Biochemist: The target is an EthD domain-containing protein from an Actinomycetes bacterium: MICFLSARRLKPGAFDDFRRAWEPERWPPEAIRAYHLSSPDDENLVVSFGLYEGGLADRERIRDGHGDDAGRLNRIADHVEETLLEGVFEVVEEVEPAGA

The starting binder is a nanobody, numbered sequentially along its chain: DVQLVESGGGLVQPGGSLRLSCAASGDIYGVKIMGWYRQAPGKQRELVATIKDGGNTNYADSVKGRFTISRDNAKNTVYLQMNSLRPEDTAVYYCNALISTNPDIAMSYWGQGTLVTVSS

The predicted pose of the binder on its target:
């Protein structure tokens, strides 16, 4: 399982425009789910991540499975003030809470 | 280690010009975004300008037409040409860059800042 993650500070009031720009043309079959996280104390700070079946060796094929990713990233950038982190991560552990 | 080093700050009269430079050095795989932010005393840090590795730029409204950002990708260096400077441009100017040290992960790094004072 791998994770594509970005932490971004959006331009003020830009979440709806960012969300539209963020939407991929399609989802690859490896896609499990995606999340957008925000902070109550900084509404412009957004952490977005998606979980995918597969390993790091699959990262380019999985990335390409969203369609025009380069064009999409350019459209996203129009709504972003600062990118703090972006990357592909391997999920090395899932922790089940007691009684789950 | 990755480092960003700013230079070119100083004292200038209103209407004058300055050129800021910032070089990224260290174990760098690539530099995706470079930019300038500024912070005046008692104020929040604000975006001035950014430039992507492909050349796309973004400017704050307050500096459009007066400031020009550019980069030299071979030197991992960003420049800010500041023309028609005003007293309200007085601030510490910080370099920021989204830098990858490997092909999979890029992180934000900050310089130590360079002071620009616009005063008669």
């Amino acid at each position: 399982m791998i994770c594509f993650l970005s932490a971004r500070r959006l331009k003020p009031g830009a979440f709806d425009d960012f969300r539209r720009a963020w939407e991929p043309e399609r989802w690859p079959p490896e896609a499990i789910r995606a999340y957008h996280l925000s902070s109550p104390d900084d509404e412009n700070l957004v952490v977005s991540f998606g979980l995918y079946e597969g390993g790091l060796a699959d990262r380019e094929r999985i990335r390409d499975g969203h369609g025009d990713d380069a064009g999409r990233l350019n459209r996203i950038a129009d709504h972003v003030e600062e990118t703090l982190l972006e990357g592909v991560f391997e999920v090395v552990e899932e922790v089940e809470p007691a009684g789950a | 280690d990755v480092q960003l080093v700013e230079s070119g700050g100083g004292l200038v009269q209103p209407g004058g010009s300055l050129r800021l430079s910032c070089a990224a050095s260290g174990d760098i795989y690539g530099v995706k975004i470079m930019g300038w932010y500024r912070q005046a005393p008692g104020k929040q840090r604000e975006l001035v300008a950014t430039i992507k590795d492909g050349g796309n730029t973004n400017y704050a409204d307050s500096v459009k037409g007066r400031f020009t950002i550019s980069r030299d990708n071979a030197k991992n260096t960003v420049y800010l040409q500041m023309n028609s400077l005003r007293p309200e441009d007085t601030a510490v100017y910080y370099c920021n860059a989204l830098i990858s040290t490997n092909p999979d992960i890029a992180m934000s790094y900050w310089g130590q800042g360079t002071l620009v004072t616009v005063s008669s």

Structural biologist: All structures and binding outcomes here are computed, and none has been checked by experiment.

Biochemist: In the binder's CDR3, D104 forms a salt bridge with target R59 and a backbone hydrogen bond with target V88. How would you categorise D104W?

Structural biologist: As affinity-enhancing, by prediction. Tryptophan keeps the backbone bond and packs against target L56, R59 and V88. Covering that largely nonpolar patch probably outweighs the lost salt bridge. This becomes the parent sequence.

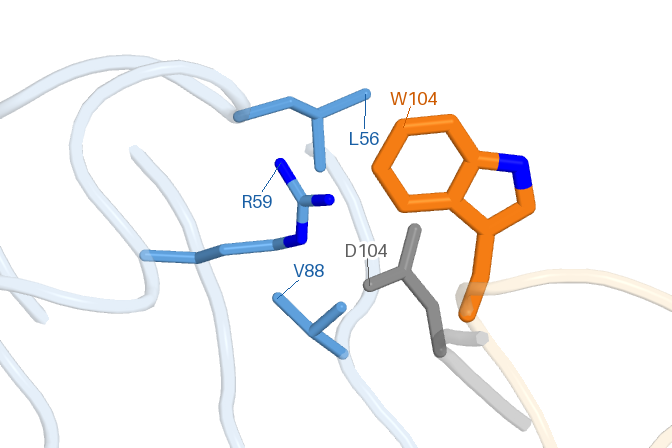
D104W beside target L56, R59 and V88, with the old side chain gray, the new one orange and target residues blue. Only one of the repeated predictions is pictured each time, with dashes for its possible hydrogen bonds; only those that persist from model to model count as bonds in the text.

Biochemist: Binder K32 in CDR1 grazes target E86. In CDR3, L98 rests on target T83 and E86, and I105 on target L85 and F89. Which binds more tightly, the K32S/L98V/I105P variant or the parent sequence?

Structural biologist: The parent is predicted to, by far. The variant finds no reliable pose. Valine may leave a gap and proline may distort the loop, but their effects can't be separated.

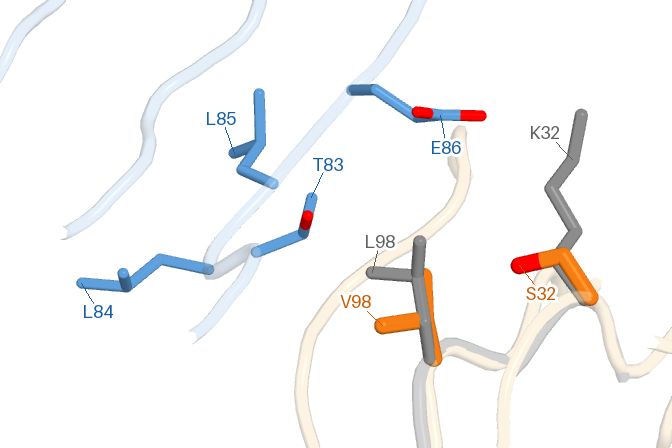
L98V and K32S, overlaid on the parent's pose, with target T83 through E86.

Biochemist: In CDR2, K52 hydrogen-bonds to the backbone of target L73, while N58 brushes target K11, A77 and V80. Would binding suffer with K52Y and N58K?

Structural biologist: No, it is predicted to improve. Y52 lies against target A77. K58 packs against target N74 and A77, hydrogen-bonds to N74's side chain and backbone, and forms a salt bridge with target D78, although binder L98 loses contact with target E86. Both seem to suit this helix, and both join the parent sequence.

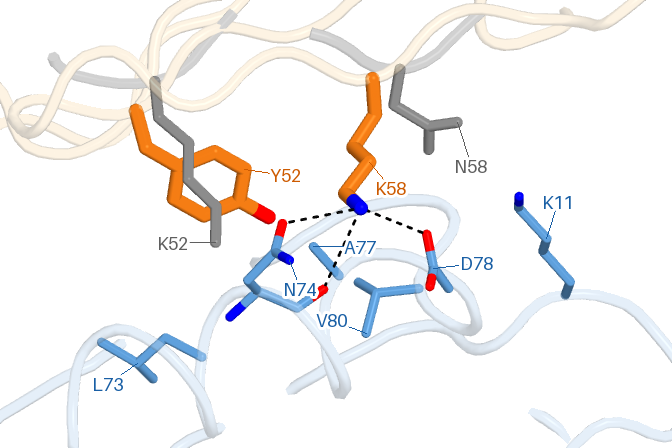
N58K and K52Y with target L73, N74, A77 and D78.

Biochemist: Binder K32 skims target E86, and N56 in CDR2 leans on target N74. Is K32L with N56T positive, negative or null?

Structural biologist: Most likely negative, as modelled. Both new residues only graze those partners. Losing a positive charge near the glutamate could matter, as could the looser contact at 56.

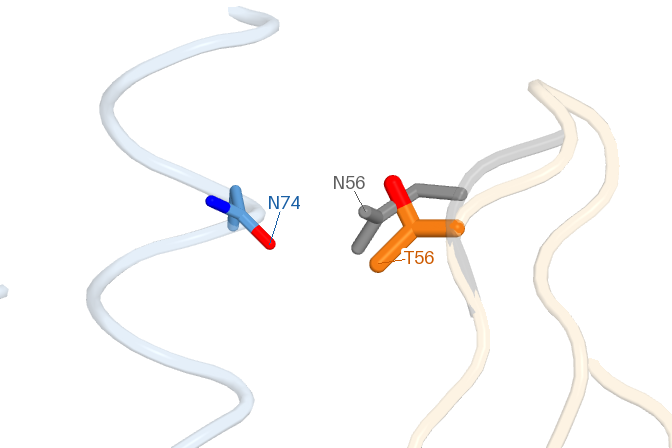
N56T beside target N74.

Biochemist: V31 in CDR1 makes no lasting contact with the target. Is V31I bad news?

Structural biologist: The prediction is neutral news. Isoleucine doesn't engage the target either, so its extra carbon presumably adds nothing. The parent stays.

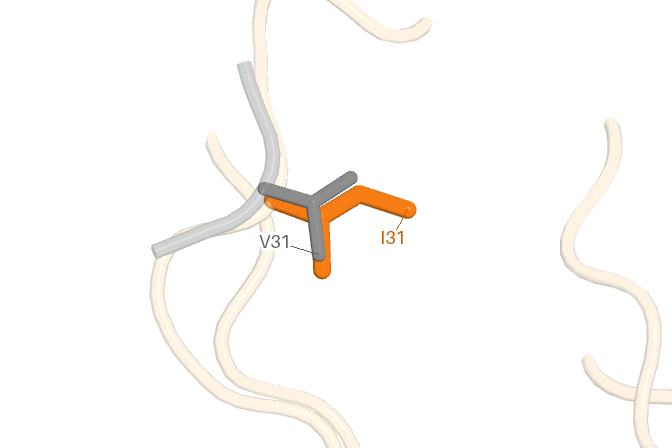
V31I, with no target residue near enough to draw.

Biochemist: In CDR3, N96 just reaches target E82, and P103 has no steady partner. How would N96S with P103E change the interaction?

Structural biologist: The predicted strength hardly changes. S96 loses touch and E103 gains a salt bridge with target R59. Meanwhile, hydrogen bonds disappear from binder K58 to target N74's backbone and from binder S108 to target E82. Gains and losses may cancel, and neither mutation is kept.

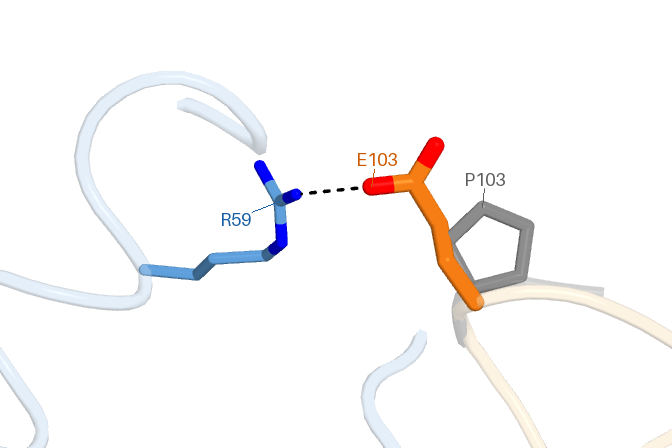
P103E beside target R59.

Biochemist: Binder L98 now sits against target T83 and L85. Which category does L98W fall into?

Structural biologist: Strongly affinity-reducing, in the prediction. No dependable pose emerges, perhaps because tryptophan is too bulky for the space against this strand.

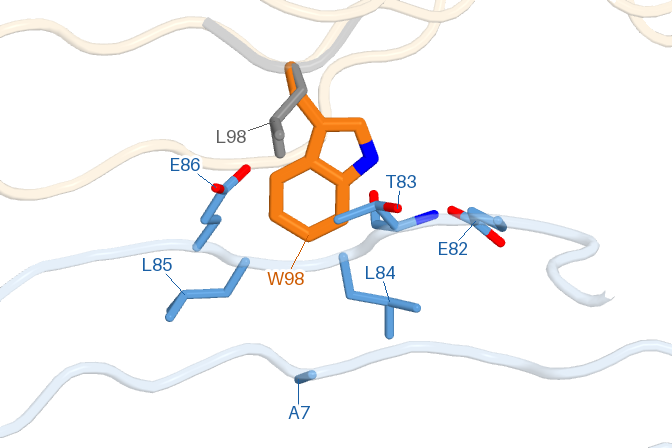
L98W, overlaid on the parent's pose, with target A7 and E82 through E86.

Biochemist: Binder Y52 contacts target A77, L98 contacts target T83 and L85, and I105 contacts target F89. How does Y52T/L98F/I105V compare with the parent sequence?

Structural biologist: The parent is expected to bind far more tightly. The variant has no convincing pose. Another aromatic at 98 is suspect, but two other packing residues shrink as well.

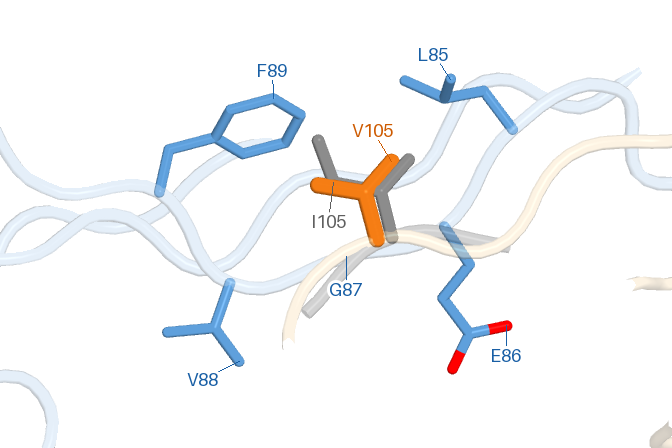
I105V with target L85 through F89.

Biochemist: Binder K32 grazes target E86, and Y52 meets target A77. S108 in CDR3 hydrogen-bonds to target E82, and both packs and pairs backbones with target L84. Would K32R, Y52G and S108A hurt binding?

Structural biologist: Yes, predicted binding suffers badly. R32 forms a salt bridge with target E86, which binder L98 also touches again. But G52 loses contact, A108 keeps only the L84 interactions, and binder K58 loses its bond to target N74's backbone. Removing the ring and the serine hydroxyl plausibly costs more than arginine returns.

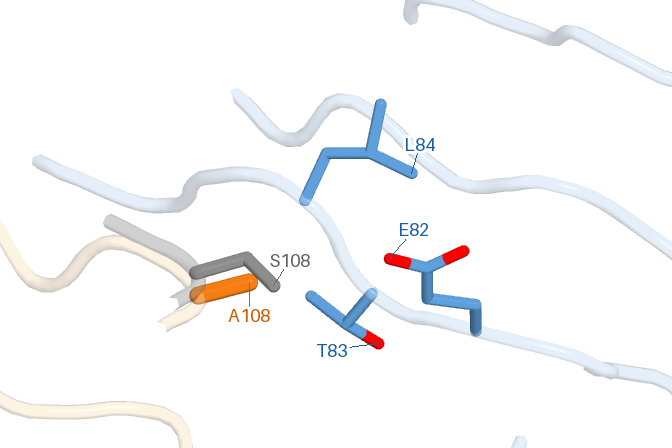
S108A with target E82, T83 and L84.

Biochemist: Binder L98 rests on target T83 and L85, and P103 is unengaged. W104 covers target L56 and R59 and pairs backbones with target V88. How do you rate L98N/P103Y/W104F?

Structural biologist: Strongly negative, by prediction. F104 retains those contacts, and Y103 brushes target R59. N98 trades leucine's packing for a hydrogen bond to target T83's backbone. That is a likely cost, though this variant doesn't isolate it.

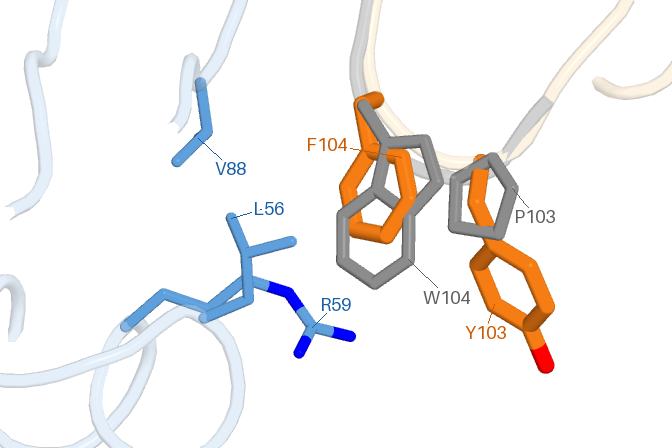
W104F and P103Y with target L56, R59 and V88.

Biochemist: Binder V31 is unengaged, N56 leans on target N74, and M107 in CDR3 lies against target L85. Are V31I, N56T and M107L together bad news?

Structural biologist: No, good news: predicted binding rises. I31 stays unengaged, T56 grazes target N74, and L107 still packs against target L85. The contacts don't explain the gain. Leucine may fit more snugly, but M107L is never tried alone. All three enter the parent sequence.

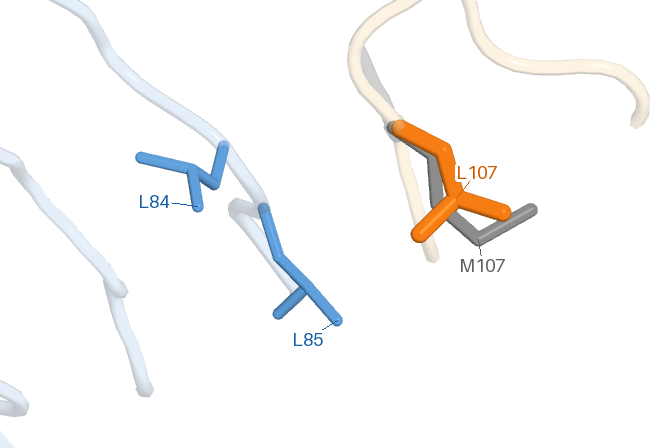
M107L with target L84 and L85.

Biochemist: Binder Y52 now spans target L73 and A77. What would Y52F do to the interaction?

Structural biologist: It is predicted to weaken it. Phenylalanine keeps target A77 but loses L73, suggesting that the hydroxyl gives the ring useful reach along the helix.

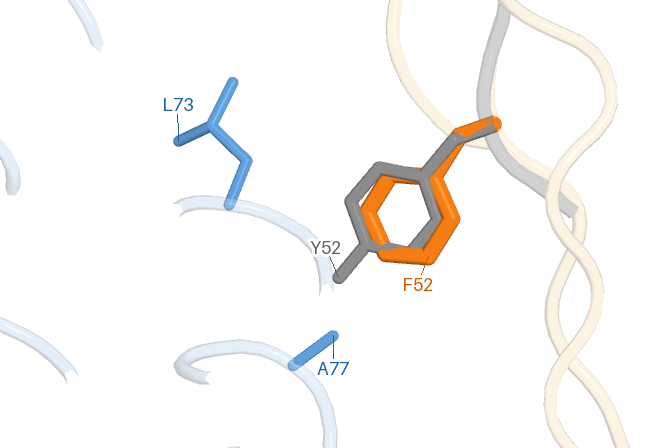
Y52F with target L73 and A77.

Biochemist: Binder Y52 has those same partners, and I105 sits on target F89. How would you classify Y52K with I105V?

Structural biologist: Affinity-reducing, as computed. V105 touches target L85 and F89, and binder W104 gains packing with target V88. However, K52 swaps its packing for a hydrogen bond to target N74, while binder K58 loses both of its bonds there. The lysines may compete for one partner.

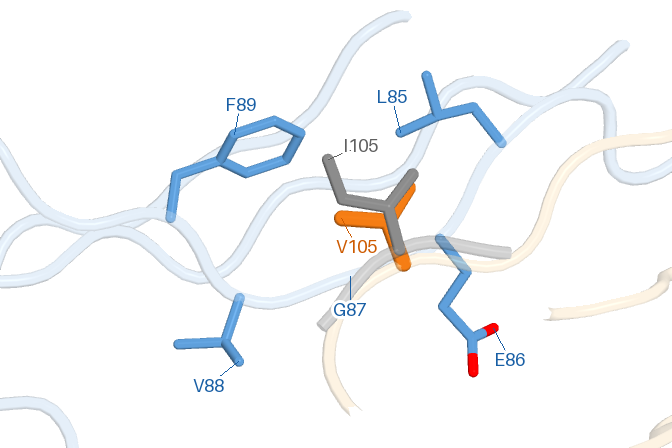
I105V with target L85 through F89.

Biochemist: Back to binder L98, against target T83 and L85. Which binds more tightly, L98K or the parent sequence?

Structural biologist: The parent, by a wide predicted margin. The variant settles into no trustworthy pose, possibly because burying a charge at this packing site is costly.

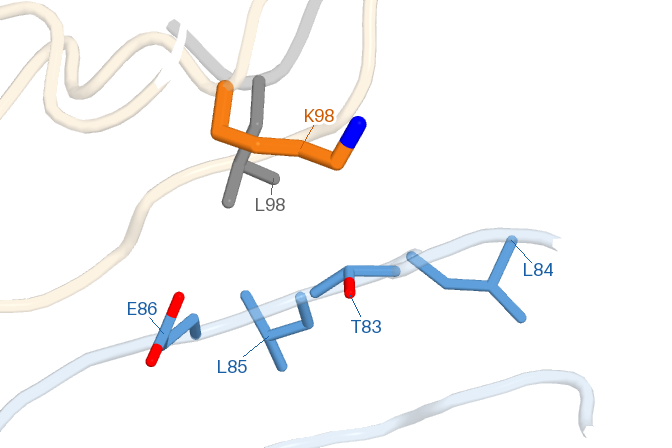
L98K with target T83 through E86.

Biochemist: With binder L98 on target T83 and L85, and I105 on target F89, would binding suffer from L98F and I105M?

Structural biologist: Yes, severely, according to the prediction, which again offers no reliable pose. Both remain hydrophobic, so shape may be the problem. Position 98 fits the earlier pattern, but methionine could contribute.

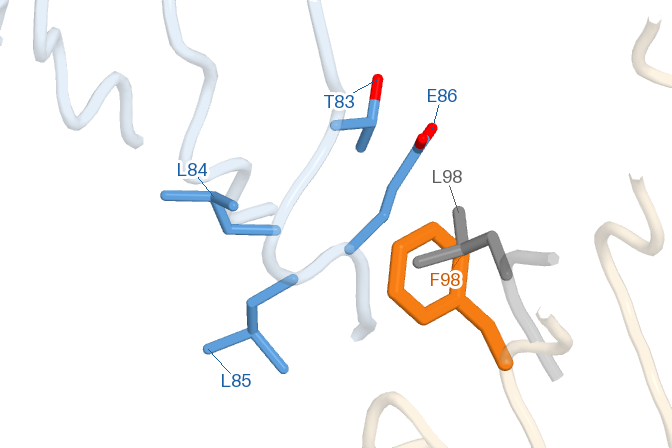
L98F with target T83 through E86.

Biochemist: Binder Y52 touches target L73 and A77, and I105 touches target F89. Is Y52F with I105F positive, negative or null?

Structural biologist: Most likely null, as modelled. F52 loses target L73, F105 contacts target L85 as well as F89, and binder K32 loses a salt bridge with target E86. Since Y52F alone is predicted to weaken binding, the larger residue at 105 may compensate. The parent stays.

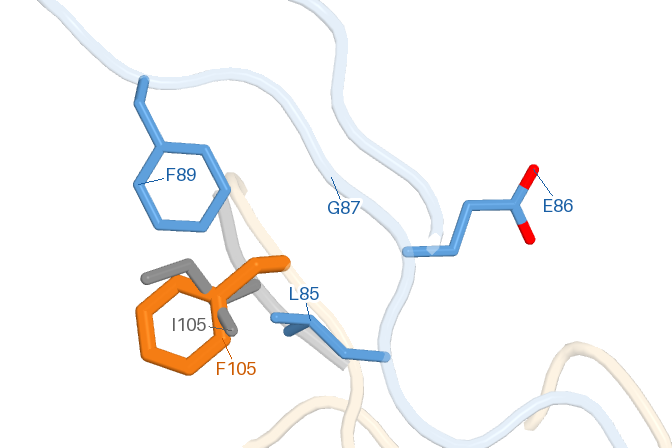
I105F with target L85, E86, G87 and F89.

Biochemist: Binder K58 engages target N74, A77 and D78, while L107 lies against target L85. Is K58Y with L107R bad news?

Structural biologist: Yes, predicted binding falls sharply. Y58 exchanges that network for a hydrogen bond to target K11. R107 only skims target L84 and L85, though binder I105 picks up L85. Losing the salt bridge and putting charge beside leucines probably both hurt.

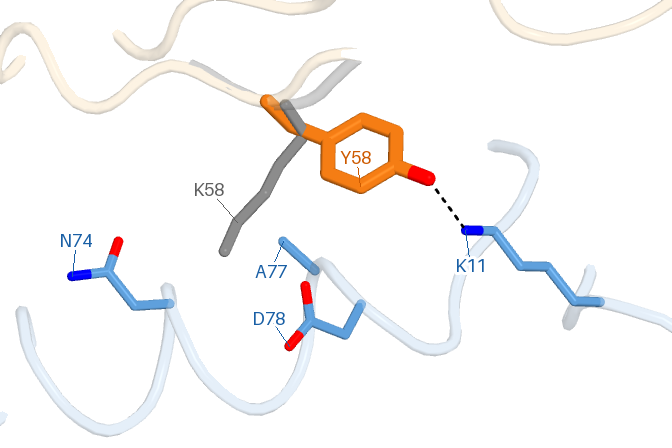
K58Y with target K11, N74, A77 and D78.

Biochemist: Which design comes out best overall?

Structural biologist: The one carrying V31I, K52Y, N56T, N58K, D104W and M107L. It is predicted to bind far better than the start, with a confidently modelled interface: DVQLVESGGGLVQPGGSLRLSCAASGDIYGIKIMGWYRQAPGKQRELVATIYDGGTTKYADSVKGRFTISRDNAKNTVYLQMNSLRPEDTAVYYCNALISTNPWIALSYWGQGTLVTVSS

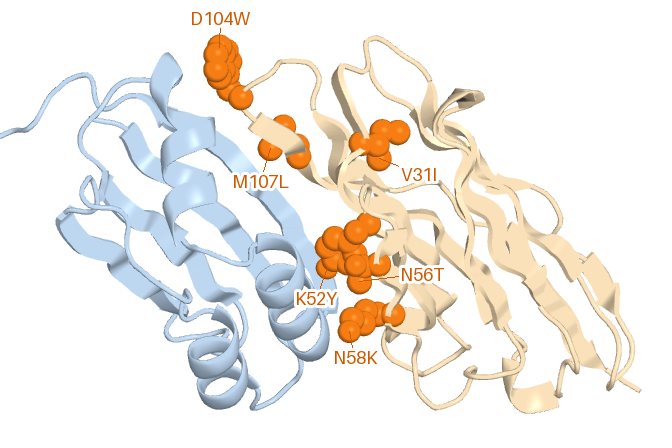
The final complex, with the target pale blue, the binder pale orange and the changed side chains as orange spheres.

Biochemist: So what does this target want from a binder?

Structural biologist: The predictions favor a CDR3 that pairs with the target's strand, through backbone bonds from binder 104, 106 and 108 to target V88, E86 and L84. Around that, they favor tryptophan at 104 over target L56 and R59, hydrophobic residues at 105 and 107 against target F89 and L85, and leucine at 98 against target T83 and L85. Binder S108 and framework Y37, L47 and W110 hold target E81 and E82, while binder K32 pairs with target E86.

On the helix, they favor tyrosine at binder 52 over target L73 and A77, and lysine at 58 reaching target N74 and D78. They disfavor trimming Y52 or trading established packing for an isolated polar contact. Above all, they argue against replacing L98: every variant that does so fares far worse, including those with tryptophan or lysine alone.